Side-chain recognition in a minibinder for the Vibrio mannitol operon repressor

Target, the Vibrio mannitol operon repressor: MLNQISDADFHSALDNEDELGSVIRVHLHIEYYVNELLKLLAVEPQSILSMKLDYSSKLDLLVALGVDEQTKPMLLQLGRLRNKFAHDLGYQLNNDNVGALYDKLPSAQKQLLHTCYKKVSCKSDGVNDKSYAALLPKSKFTLIAIVIRRHLITLVEKIDGQLVLEKIV

Starting design, a 70-residue minibinder: DDDDDDDLRAVIDELEDFFENDPFGRRARAYLRSAKRFLDKGNEKLKKIVKILIRQIKAMRRRIKRYYRQ

In silico complex, binder last:
Amino acid sequence: MLNQISDADFHSALDNEDELGSVIRVHLHIEYYVNELLKLLAVEPQSILSMKLDYSSKLDLLVALGVDEQTKPMLLQLGRLRNKFAHDLGYQLNNDNVGALYDKLPSAQKQLLHTCYKKVSCKSDGVNDKSYAALLPKSKFTLIAIVIRRHLITLVEKIDGQLVLEKIV
Amino acid sequence: DDDDDDDLRAVIDELEDFFENDPFGRRARAYLRSAKRFLDKGNEKLKKIVKILIRQIKAMRRRIKRYYRQ
């Protein structure tokens, strides 16, 4: 079942979680779309899905199946972040680890993040807009996660449309 | 010794010959280029990905052979 909640509902779900909950929820959504992409791109999807490949191997396979390799670094960094939270009960989001994730975004996704934030902040009456840099680390992470998720949804929809037109026997 | 690499390259060459100029072979040829690129990196993890990709390409070959037999 494709869970395609709106960006606003996704944002609210992350706001209702603590940092650990947010990071885990983001990873679950992202890996869901990774699996959807594998299903669309593979000739025999069930043979791939039954292999129970780890997350990083799924990302390598997506690139091999034609996904732009610039997509991989940001997704891999999300997996590293999830692993840090899984192995360290005191691990916290901070400007360093969120900055490392931001740095892995392709330029187009960085531009989209700032464009989207500008639109959201412009709705605040009588208050000077906070810069992205001044946001709390969890708020930065939430914006990054929304942008990554939207990119993957768009990619699924693009590939699905292309394959419908190119199906062979 | 990397005899396994030589075997994989031989399979890739065989599959390239099959899909050469085939009107249904565009995806397979793209996947074969990816397999060669990944194999050239020499990474054992990526070699596993190459083996998966070859299996998918062989599935494409089976479907095309079936189509031509009808």

The starting design lay with its second and third helices against a largely helical face of the target. Binder Y31, F38, I49, I52 and L53 covered a nonpolar patch that included target I48, L61, A64 and L65. On one side, binder K45 paired with target D60; on the other, binder Q56 and R63 hydrogen-bonded to the target loop around V43.

All structures and effects described here were predicted by computation and assessed at the interface, not measured. Each variant was built on the template, the best design up to that point, and compared with it. Edits always refer to the binder.

Variant 1. K45I/L53Y/R55P/R63L replaced the lysine paired with target D60, a leucine against target L65, an arginine grazing target M51 and the arginine bonded to the target V43 backbone. Predicted binding was greatly reduced, and no reliable pose emerged. Losing polar anchors while placing proline in a helix could explain this, but the edits could not be separated.

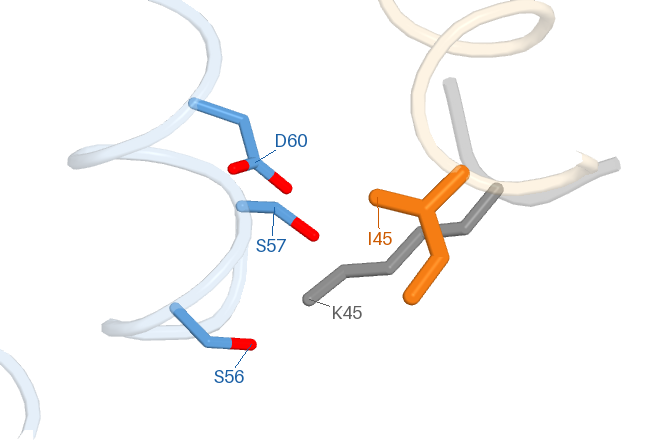
K45I beside target S56, S57 and D60, with the variant laid onto the earlier pose (old side chain gray, new orange, target residues blue). Dashes in these pictures mark polar contacts in a single prediction; the text follows the consensus of the predictions, so the two can differ.

Variant 2. I49R/Q56T/R63K changed the isoleucine lying on target S57, D60 and L61, the glutamine bonded to target S47 and the V43 and E44 backbone, and the arginine at target V43. It ranked far worse, and its placement on the target was uncertain. Arginine may have been hard to bury beside L61, and threonine may have been too short to reach the loop.

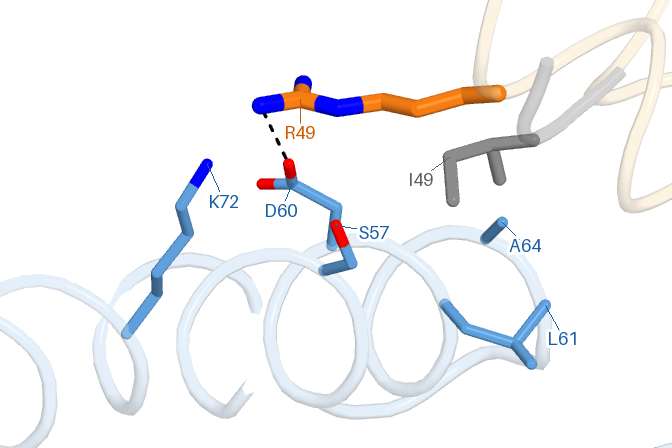
I49R with target S57, D60, L61 and A64.

Variant 3. R26A/R55M/R63K altered three arginines: one without a steady partner, one skimming target M51 and one bonded to target V43. Predicted binding was essentially unchanged, so the template stayed. M55 rested on target S47 and M51, while K63 lay against target V43 and V169 without the backbone bond. That bond appeared dispensable here, although the added packing may have offset its loss.

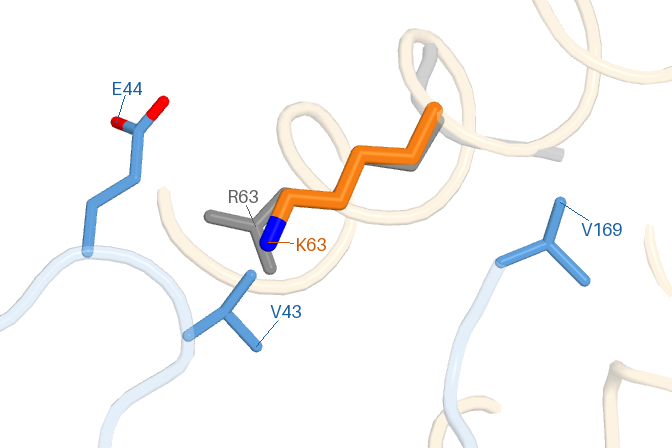
R63K with target V43, E44 and V169.

Variant 4. F24W/I49L/R63S edited the residues on target I168, on target S57, D60 and L61, and on target V43, respectively. The set was expected to reduce affinity sharply. W24 moved to target V169, L49 touched target L53 and D60, and S63 had no lasting contact. Binder K45 also lost its salt bridge, suggesting a disturbance across the interface that could not be assigned to one edit.

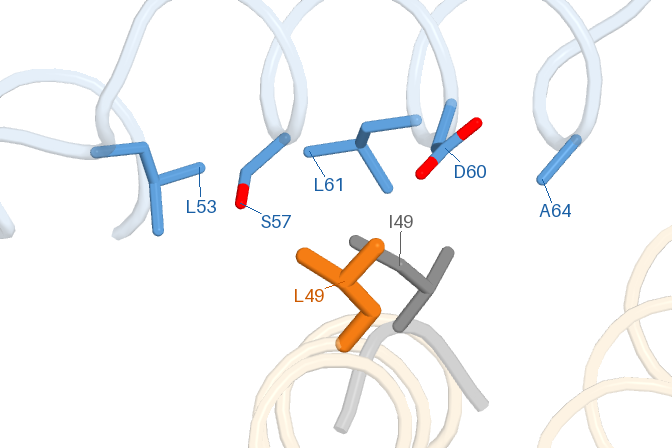
I49L with target L53, S57, D60, L61 and A64.

Variant 5. F38L/A59G/Y67W replaced the ring covering target D60, V63 and A64, an alanine against target V43 and E44, and a tyrosine on target V169. It was predicted to bind much worse. L38 and G59 only brushed their partners, and W67 found none. The smaller side chains probably left surface uncovered, and glycine may also have loosened the helix.

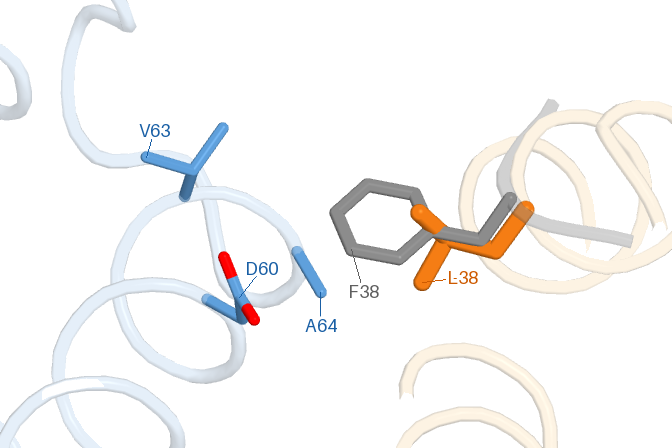
F38L with target D60, V63 and A64.

Variant 6. Y31K/F38N/K45R changed the tyrosine that bonded to the target L41 backbone and lay on L65, the ring over target A64, and the lysine at target D60. Predicted binding fell steeply. R45 kept both the salt bridge and a bond to target S56, but K31 and N38 scarcely reached the target. Exchanging aromatic rings for polar groups over a nonpolar patch was the likelier cost.

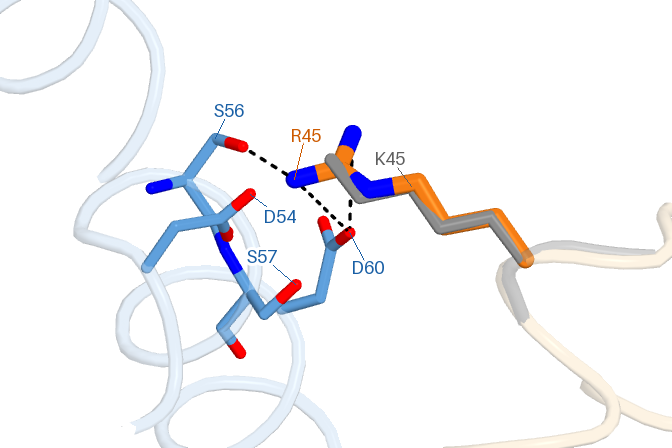
K45R with target D54, S56, S57 and D60.

Variant 7. F38Y/Q56F/M60F/R63L edited the phenylalanine on target D60, V63 and A64, together with three residues gathered around target V43. This variant ranked far below the template. Y38 bonded to the target D60 backbone, F56 lay on target A42, I48 and L65, F60 stayed on V43, and L63 made only glancing contact. The new nonpolar packing apparently could not replace the lost hydrogen bonds to the loop.

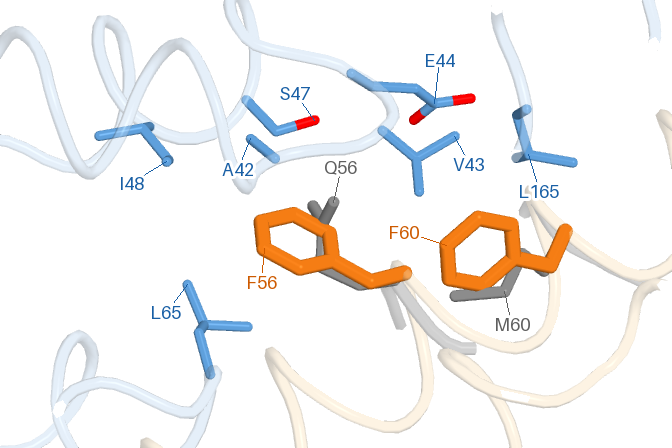
Q56F and M60F with target A42, V43, E44, S47, I48 and L65.

Variant 8. R27H/R55P/A59S replaced the arginine bonded to the target L41 backbone, the arginine near target M51, and the alanine on target V43 and E44. It was predicted to bind worse. H27 bonded to target E166 instead, S59 bonded to target E44, and P55 had no steady partner. The new bonds may have been outweighed by the loss at L41 or by proline, which cannot donate a helical backbone hydrogen bond.

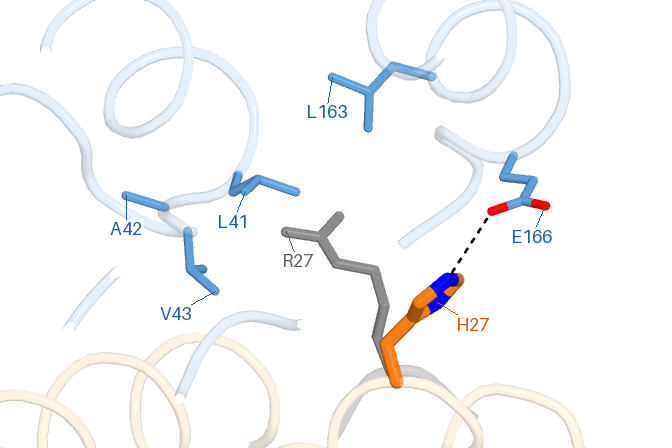
R27H with target L41, A42, V43 and E166.

Variant 9. D22E/A30R/K45R changed two residues without steady target contacts and the lysine engaging target S56, S57 and D60. The combination was expected to enhance affinity and became the template. E22 remained free, R30 formed a salt bridge with target E166, and R45 kept the pairing with D60. The long arginine at 30 plausibly helped by reaching a partner that alanine could not, though it was not tested alone.

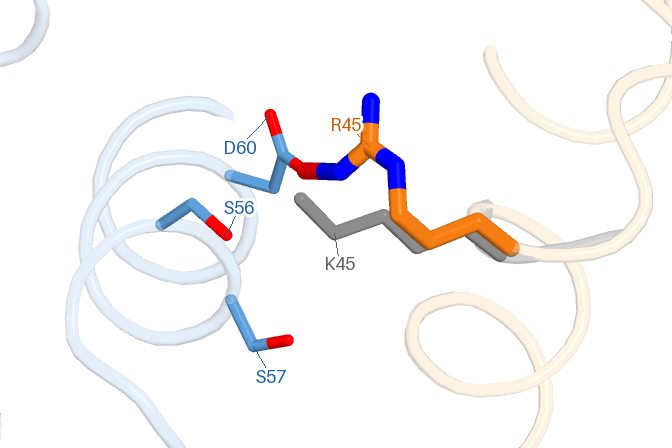
K45R with target S56, S57 and D60.

Variant 10. D1G/S34Y/F38W edited the free amino terminus, the serine bonded to the target A64 backbone, and the phenylalanine on target D60, V63 and A64. It ranked worse. Y34 covered V63 and A64 and bonded to target E69, while W38 lay on D60 and A64. However, binder Y31 lost its bond to target L41, and binder L46 and I49 left D60. Enlarging both residues may have displaced their neighbours.

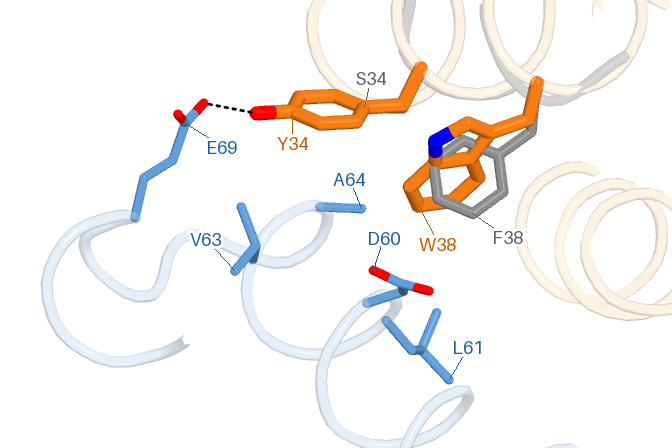
F38W and S34Y with target D60, L61, V63, A64 and E69, the old binder laid onto the new pose.

Variant 11. S34Y/M60L/I64V changed the same serine at target A64, a methionine on target V43 and an isoleucine without a steady partner. Predicted binding was improved, and all three edits were carried forward. Y34 again covered target V63 and A64 and bonded to E69, and binder R30 now bonded to the V63 and A64 backbone. L60 stayed on V43, and V64 had no regular contact. With F38 retained, the tyrosine may have had room to extend the interface.

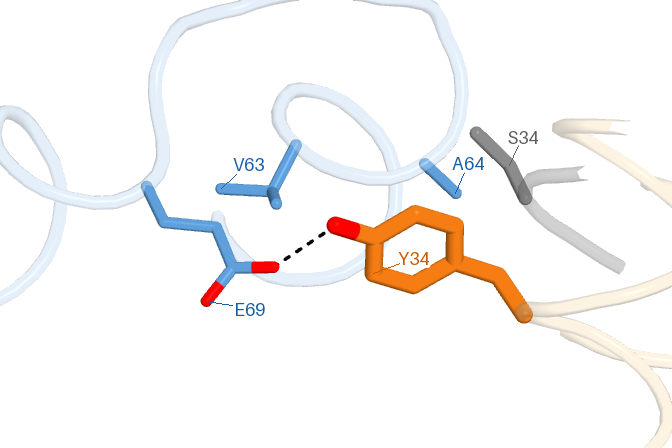
S34Y with target V63, A64 and E69.

Variant 12. R30Q/R45Y/Q56N/R62I replaced the arginine bonded to the target V63 and A64 backbone, the glutamine at the target loop, and the arginines paired with target D60 and E44. It was predicted to bind far worse. N56 preserved the glutamine's hydrogen bonds and Q30 still bonded to A64, but Y45 and I62 formed no salt bridges. Removing positive charge opposite an acidic surface seemed the main cause.

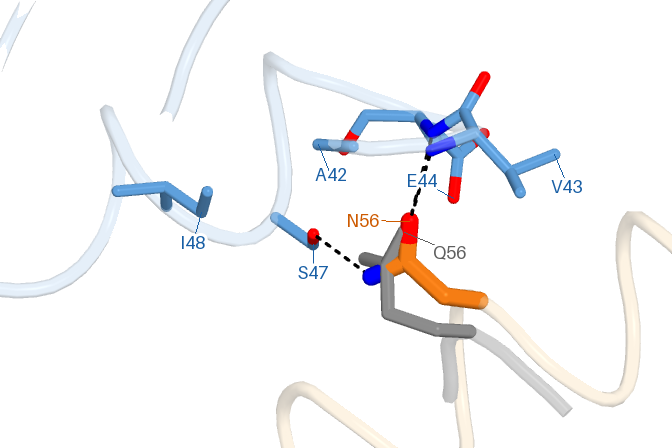
Q56N with target A42, V43, E44, S47 and I48.

Variant 13. R30M/L46D/L60V altered the arginine at target V63, A64 and G66, a leucine at the edge of target D60, and the leucine on target V43. A large reduction in affinity was expected. M30 rested on target L65 and G66 without hydrogen bonds, V60 still touched V43, and D46 sat close to D60. Repulsion between these carboxylates probably compounded the loss of the arginine's backbone bonds.

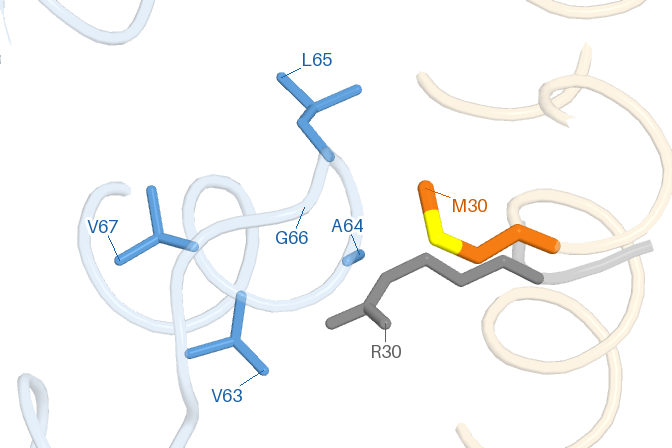
R30M with target V63, A64, L65, G66 and V67.

Variant 14. R45L/L53F/Q56L changed the arginine at target S57 and D60, the leucine now on target L61 and A64, and the glutamine at target V43, E44 and S47. It ranked much worse and could not be placed with confidence. As in variant 1, polar anchors had become nonpolar while position 53 received a ring, so missing bonds or crowding could have been responsible.

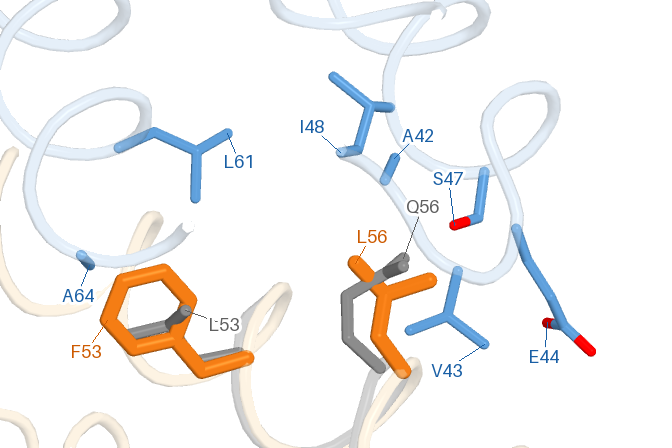
Q56L and L53F with target V43, E44, S47, I48, L61 and A64, the variant laid onto the earlier pose.

Variant 15. Y31I/F38W/I49L/R55Q edited the tyrosine on target A64 and L65, the phenylalanine now touching only target D60, the isoleucine on target S57, D60 and L61, and an arginine at the rim. It was predicted to bind better and became the template. W38 spread across D60, L61 and A64, I31 stayed on L65, L49 kept the isoleucine's partners, and Q55 was free. F38W and I49L had each appeared in a poorer variant, so context seemed to matter: the smaller residue at 31 or the reshaped one at 49 may have accommodated the tryptophan.

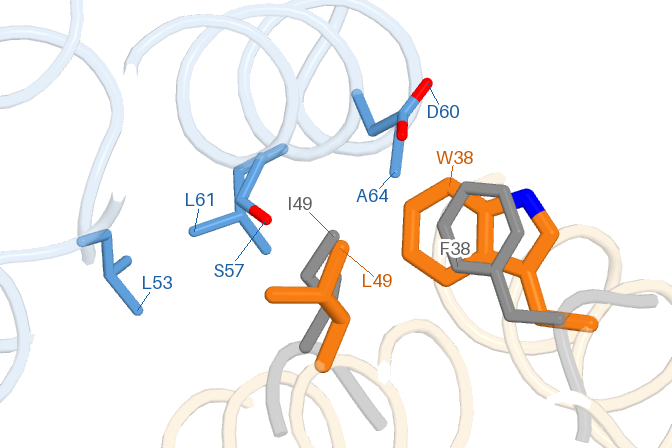
I49L and F38W with target L53, S57, D60, L61 and A64.

Variant 16. V11A/E44D/K58R/R69A changed four binder residues, none in steady contact with the target. It ranked about level with the template, which was kept. The new residues made no lasting contacts either, consistent with positions outside the interface. Binder Q55 gained hydrogen bonds to target E44 and S47, without evident benefit.

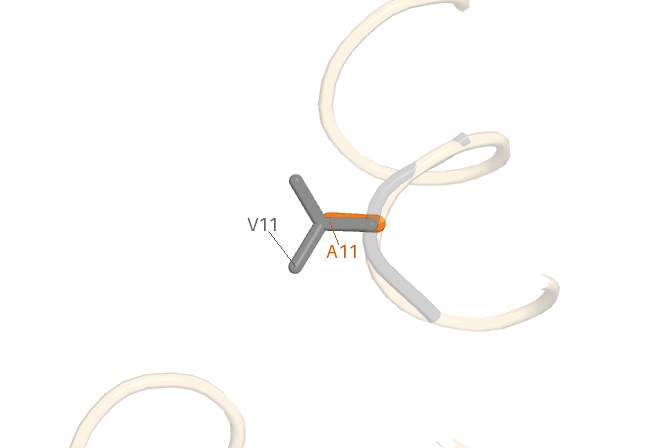
V11A, with no target residue close enough to be drawn.

The best design overall was variant 15, which ranked far better than the start and had a confidently predicted interface. It carried D22E/A30R/Y31I/S34Y/F38W/K45R/I49L/R55Q/M60L/I64V.

Final design: DDDDDDDLRAVIDELEDFFENEPFGRRARRILRYAKRWLDKGNERLKKLVKILIQQIKALRRRVKRYYRQ

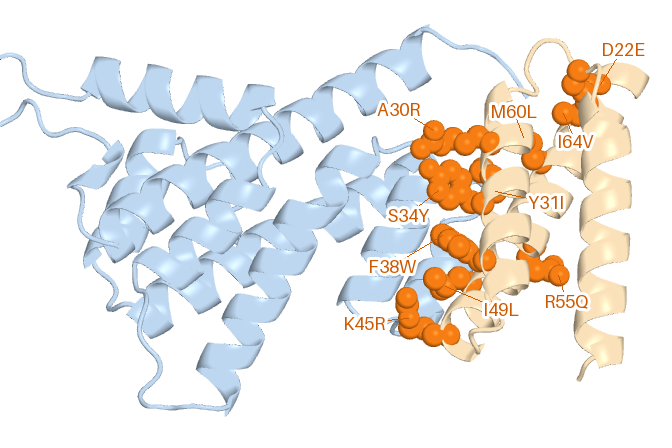
The final complex, with the target pale blue, the binder pale orange and side chains that differ from the start as orange spheres.

Although the edits were always tested in groups, the predictions favored a consistent pattern: a closely fitted nonpolar centre with polar anchors around it. In the centre, they favored aliphatic side chains at binder 31, 49, 52 and 53 against target I48, M51, L61, A64 and L65, with leucine at binder 60 on target V43. Beside these, tyrosine at 34 covered target V63 and A64 and reached E69, and a large ring at 38 covered target D60 and A64. Tryptophan was favored there only alongside changes to its neighbours.

Around the centre, the predictions favored positive charge at binder 45 and 62, opposite target D60 and E44, and arginines at 27 and 30 to bond with the target backbone. Glutamine at 56 suited target S47 and the V43 and E44 backbone, and a long basic side chain at 63 lay along V43. They disfavored combinations that removed these anchors, put an acid beside target D60, shrank the ring at 38, introduced charge at 49 or a ring at 53, or placed proline or glycine in the third helix.